# Side-chain changes in a minibinder against prefoldin subunit 2

## The starting design and its interface

The starting design was an 83-residue minibinder modelled against prefoldin subunit 2 from Phaffomycetaceae, at a site formed by a β-hairpin and the helices beside it.

Target sequence: MSQQYTEVLQVKYNQYQSTINEINAKITQLKTDEEEHKIVLETLNKTPNERKCFRMVGGALIEKNVGETIPVLDVKLSNITKTVQSLTQELKKVIEEFENWKKEKHIKIIKQ

Starting design: DSIPDMFLSGDEDKAERALRRFRRLSLREKEEVVRSLVDIKSELAREAGEPTIVIFTKRQNEFSRMLLREMREKGGFGIFFLN

All structures and effects on binding described here were computational predictions, not measurements.

The binder's first strand ran along the edge of the hairpin, with binder Ile53 and Ile55 forming backbone hydrogen bonds to the target strand carrying Phe54 and Met56. On one side of this shared sheet, the binder's helices covered target Phe54, Met56, Ala60, Leu61 and Ile62. On the other, Phe80 and Leu82 of the binder's second strand lay against the target helix around Val40. Each later design made a single change to the current lead, the best design up to that point.

## The helices facing the hairpin

Ile40Tyr altered a residue in the binder's third helix that had no consistent contact with the target. The change was predicted to improve binding, and this design became the current lead. The tyrosine lay against target Phe54 and Glu63 and formed a hydrogen bond to Glu63. Its longer side chain probably bridged a gap that isoleucine could not, offering a ring to an aromatic neighbour and a hydroxyl to an acidic one.

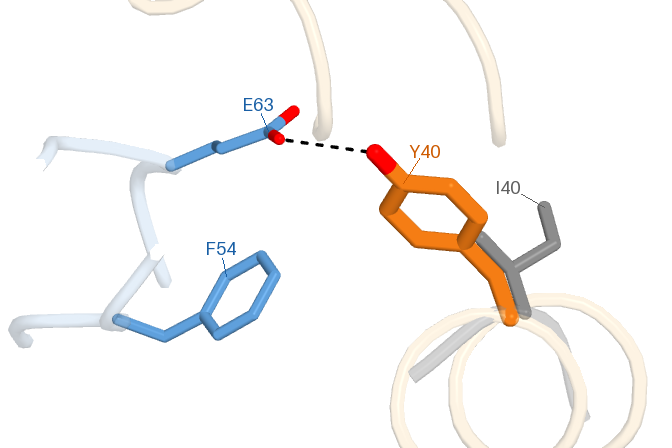
Ile40Tyr, with the old side chain in gray, the new one in orange, and target Phe54 and Glu63 in blue. Dashes in these pictures mark polar contacts in a single prediction; the text follows the consensus of the predictions, so the two can differ.

In the binder's second helix, Glu16Leu replaced another residue without a regular partner on the target. Computed binding was essentially unchanged, and the lead kept Glu16. The leucine reached target Gly58 in the hairpin turn, but a glycine offers little surface to bury, which may explain why the contact added nothing evident.

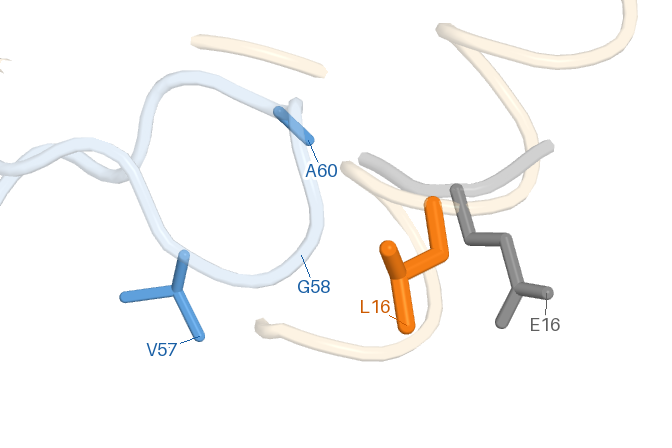
Glu16Leu, shown with target Val57, Gly58 and Ala60.

## The pairing strand and its adjoining loop

Thr57Trp changed the end of the binder's first strand, where threonine rested against target Met56. This design was a far poorer predicted binder and was set aside. It could not be placed on the target with confidence, so its contacts are unknown. One possibility is that the bulky indole did not fit so close to the paired strands.

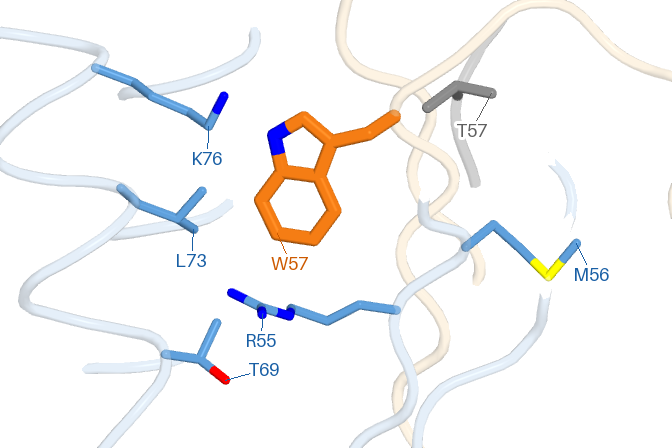
Thr57Trp, shown with target Arg55, Met56, Thr69, Leu73 and Lys76.

The neighbouring change, Phe56Val, replaced a binder ring that touched target Met56 and Leu61. Computed binding went down sharply. Valine still met Met56 but no longer reached Leu61, and the contacts of binder Phe7 and Phe63 shifted. Although valine suits a β-strand, it was probably too small to fill the space over the hairpin's hydrophobic face.

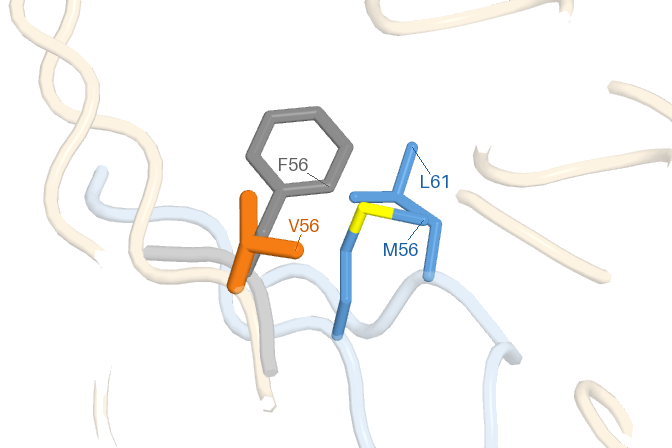
Phe56Val beside target Met56 and Leu61.

Ile53Val lay earlier in the same strand, where the isoleucine contacted target Leu44, Thr47 and Cys53 and paired through its backbone with target Phe54. The change was predicted to impair binding. Valine preserved the backbone pairing and the contacts with Leu44 and Cys53 but lost Thr47, suggesting that isoleucine's extra carbon helped fill the space between the target's helix and strand.

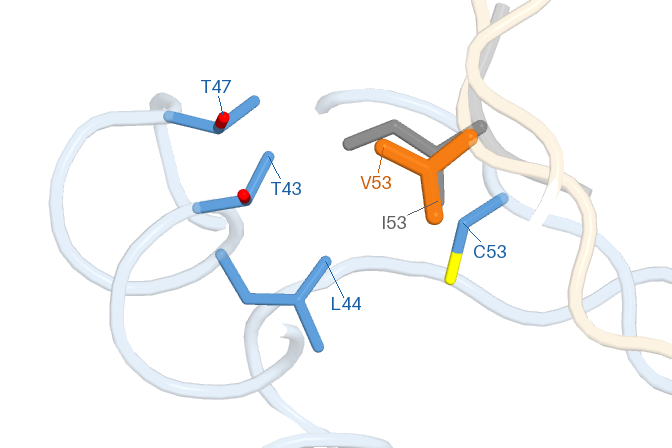
Ile53Val among target Thr43, Leu44, Thr47 and Cys53.

Ile53Met exchanged the same isoleucine, with the same contacts, for a longer, unbranched side chain. The result was a much poorer predicted binder than the current lead. The backbone hydrogen bond survived, but the side chain touched only target Leu44, and binder Tyr40 lost both its contact with target Phe54 and its hydrogen bond to Glu63. Together with the valine result, this suggested that the site needed isoleucine's shape as well as its hydrophobicity.

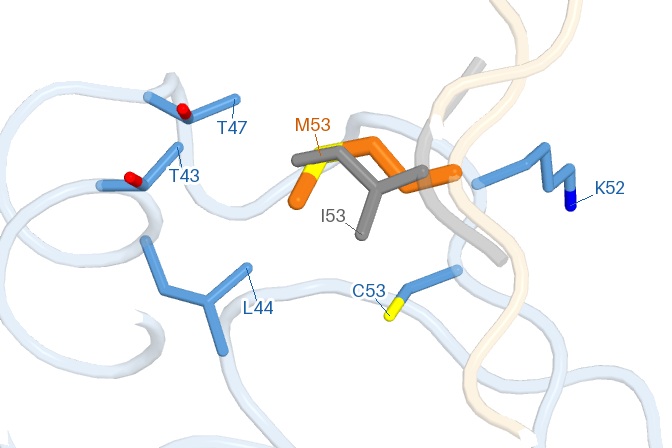
Ile53Met among target Thr43, Leu44, Thr47, Lys52 and Cys53.

In the loop after the strand, Lys58Arg replaced a binder lysine that formed a salt bridge with target Glu36. Computed binding went down, so lysine stayed. Arginine made the same salt bridge, while the contacts of binder Phe7, Leu19 and Phe63 with the hairpin shifted. These differences did not clearly explain the decline.

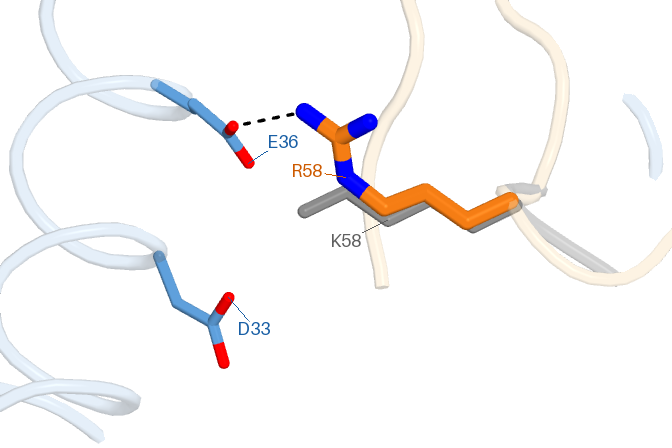
Lys58Arg, shown with target Asp33 and Glu36.

## The two faces of the shared sheet

Gly78Arg added a side chain in the binder's second strand, where glycine had made no lasting contact with the target. This design was a better predicted binder and became the current lead, carrying Ile40Tyr/Gly78Arg. The arginine only grazed target Thr43, and binder Phe63 regained a contact with target Met56. With so little direct contact, the benefit may have come from removing glycine, whose flexibility tends to destabilize strands.

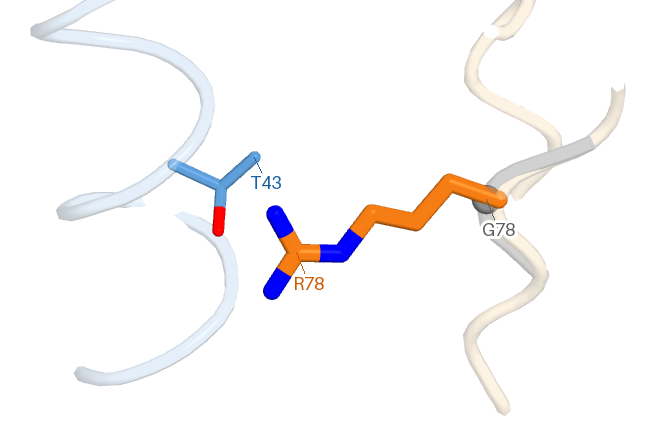
Gly78Arg near target Thr43.

Thr57Val swapped a hydroxyl for a methyl group on the binder threonine that lay against target Met56. The change was predicted to impair binding and was not kept. Valine made only marginal contact with Met56, despite being about the same size. Since tryptophan had also fared poorly, the position seemed to favor a side chain that was both small and polar, although no specific role for the hydroxyl was apparent.

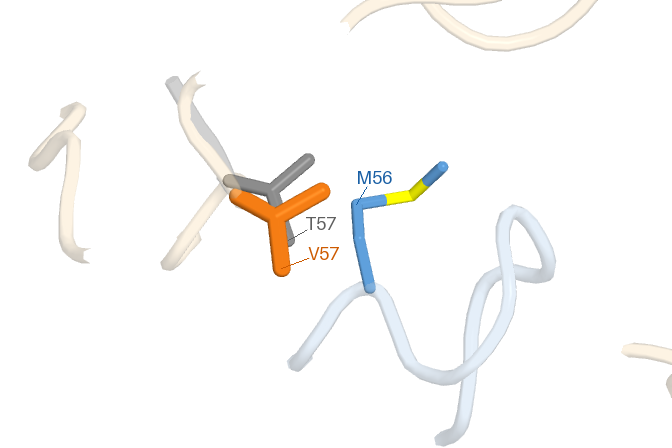
Thr57Val beside target Met56.

In the binder's fourth helix, Phe63Ser replaced a ring that sat against target Met56 and Leu61. The design was a poorer predicted binder. Serine formed a hydrogen bond to the backbone of target Gly59, but the ring's contacts disappeared, as did the contact between binder Ile55 and target Val40. The new polar interaction apparently did not make up for the lost hydrophobic packing.

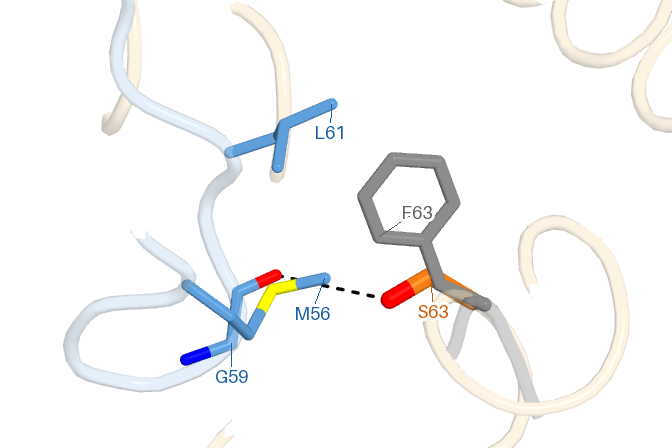
Phe63Ser, shown with target Met56, Gly59 and Leu61.

On the opposite face, Phe80Val changed a residue of the binder's second strand that spanned target Val40 and Thr43. Computed binding fell steeply. Valine touched Val40 alone; in addition, binder Ile55 lost target Val40, and binder Asn83 lost its hydrogen bond and packing with target Asp33. The spread of these losses suggested that the ring helped seat this whole side of the binder against the target helix.

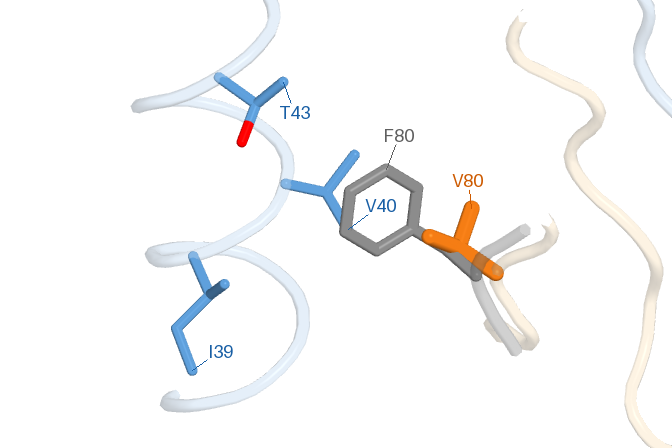
Phe80Val beside target Ile39, Val40 and Thr43.

Lys41Met lay in the binder's third helix. The lysine had formed a salt bridge with target Glu63 in the starting design, but in the current lead it simply rested against target Phe54 and Leu61. The change was predicted to improve binding and was carried forward, giving Ile40Tyr/Lys41Met/Gly78Arg. Methionine kept the same hydrophobic partners, and binder Tyr40 gained packing against Glu63. A side chain of similar length without a charge probably suited this nonpolar patch because it cost less to withdraw from water.

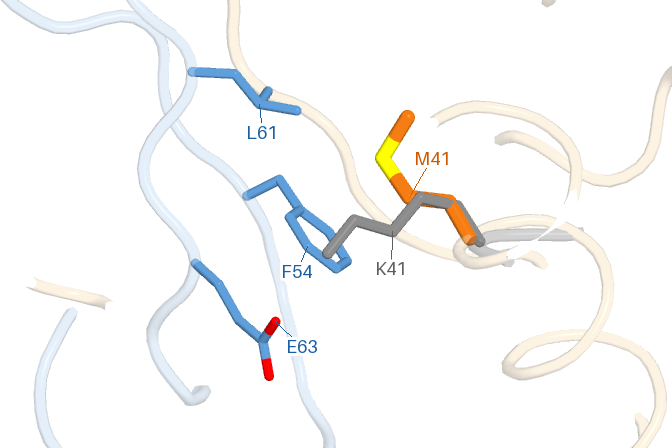
Lys41Met, shown with target Phe54, Leu61 and Glu63.

Phe56Arg placed a long, charged side chain in the binder's first strand, where the ring in this lead touched target Met56. Computed binding went down, and phenylalanine was retained. Arginine still contacted Met56, as binder Leu67 now did too, but binder Ile55 lost its contact with target Arg55. Arginine's aliphatic stem may have replaced some of the ring's bulk, more than valine could, while its charge was a poor match for the hydrophobic surroundings.

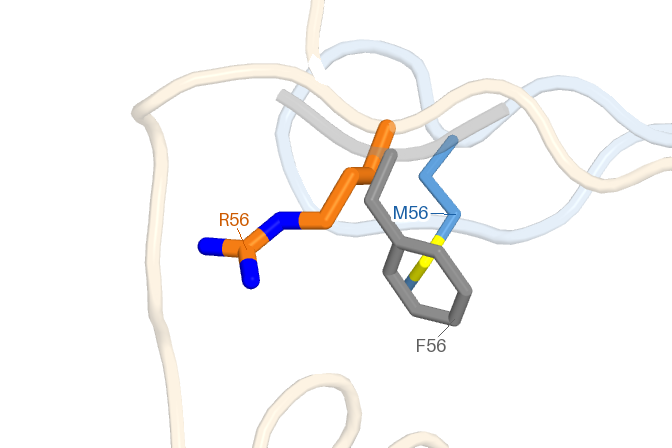
Phe56Arg beside target Met56.

## The rim of the interface

Asn83Gln lengthened the binder's C-terminal residue, which lay against target Asp33 and formed a hydrogen bond with it. Predicted binding stayed about level, and the lead was unchanged. Glutamine kept the contact but not the hydrogen bond, suggesting that this bond contributed little, as is common where water can compete for polar groups.

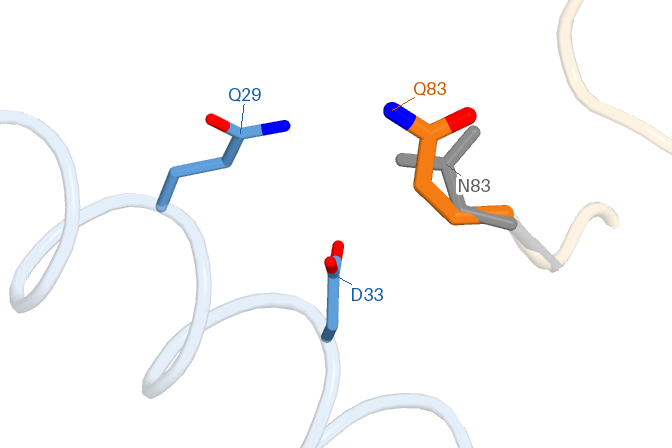
Asn83Gln, shown with target Gln29 and Asp33.

Arg78Ser shortened the binder arginine that brushed target Thr43. The design was neither a better nor a poorer predicted binder to any clear degree, so arginine remained. Serine had no consistent contact with the target, which implied that the earlier gain at this position did not depend on arginine's charge or reach.

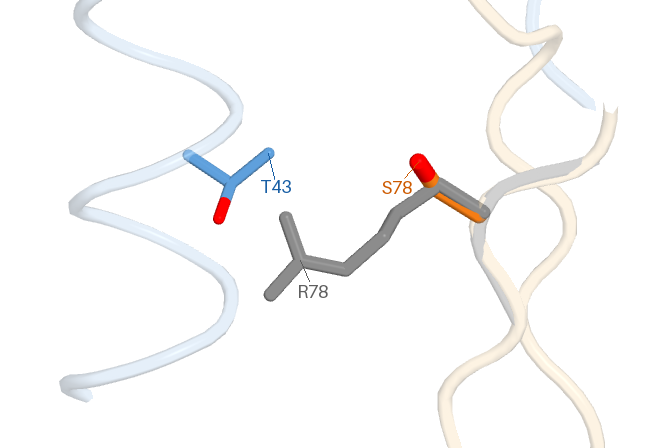
Arg78Ser near target Thr43.

Arg78Thr put a β-branched residue in place of the same arginine at the edge of target Thr43. Computed binding again held steady, and the lead stayed as it was. Like serine, threonine made no lasting contact with the target. The similar results for these different side chains supported the inference that the strand mainly benefited from losing its glycine.

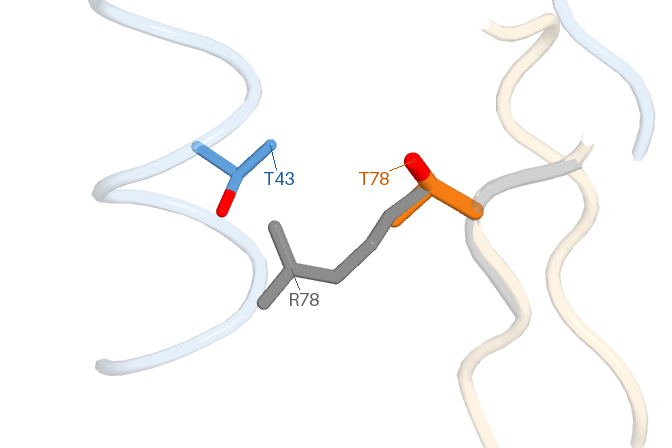
Arg78Thr near target Thr43.

Asp11Glu extended an acidic residue in the loop between the binder's first two helices, where aspartate made only glancing contact with target Ile62. The change was predicted to leave binding much the same and was not adopted. Glutamate was just as marginal against Ile62, so the target probably encountered little difference in either charge or packing.

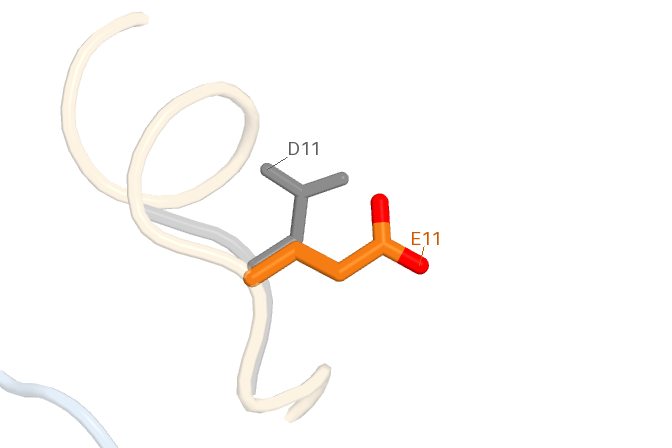
Asp11Glu in the binder, with no target residue close enough to be drawn.

## The complete interface

The best design of the series carried Ile40Tyr/Lys41Met/Gly78Arg. It was a far better predicted binder than the starting design, and its interface was modelled with confidence.

Final design: DSIPDMFLSGDEDKAERALRRFRRLSLREKEEVVRSLVDYMSELAREAGEPTIVIFTKRQNEFSRMLLREMREKGGFRIFFLN

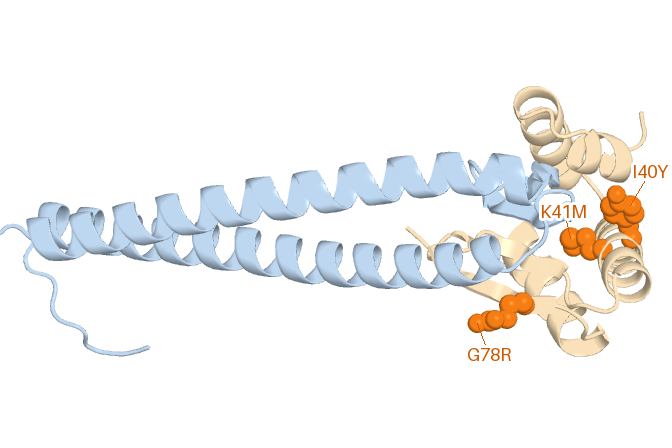
The whole final complex, with the target in pale blue, the binder in pale orange, and the side chains that differ from the start as orange spheres.

The predictions favored a binder that paired a strand with the target's hairpin, through the backbones of binder Ile53 and Ile55, and covered the hydrophobic surfaces on both sides. Toward the target's helices, they favored isoleucine at binder position 53, near target Leu44 and Cys53, and phenylalanine at position 80, across target Val40 and Thr43. Over target Met56 and Leu61, they favored phenylalanine at binder positions 56 and 63. Around target Phe54, the preferred binder residues were an uncharged methionine at 41 and a tyrosine at 40 that could also hydrogen-bond to target Glu63. Threonine was preferred at binder position 57 and lysine at 58, opposite target Glu36, while arginine, serine and threonine served about equally at 78.

The changes to avoid, according to these predictions, were shrinking the binder's interface rings, introducing charge at position 56, adding bulk at 57 and reshaping the side chain at 53. Glycine was also disfavored at 78. Even conservative changes reduced computed binding in and just after the pairing strand, whereas those tried at the peripheral binder positions 11, 16 and 83 made little difference.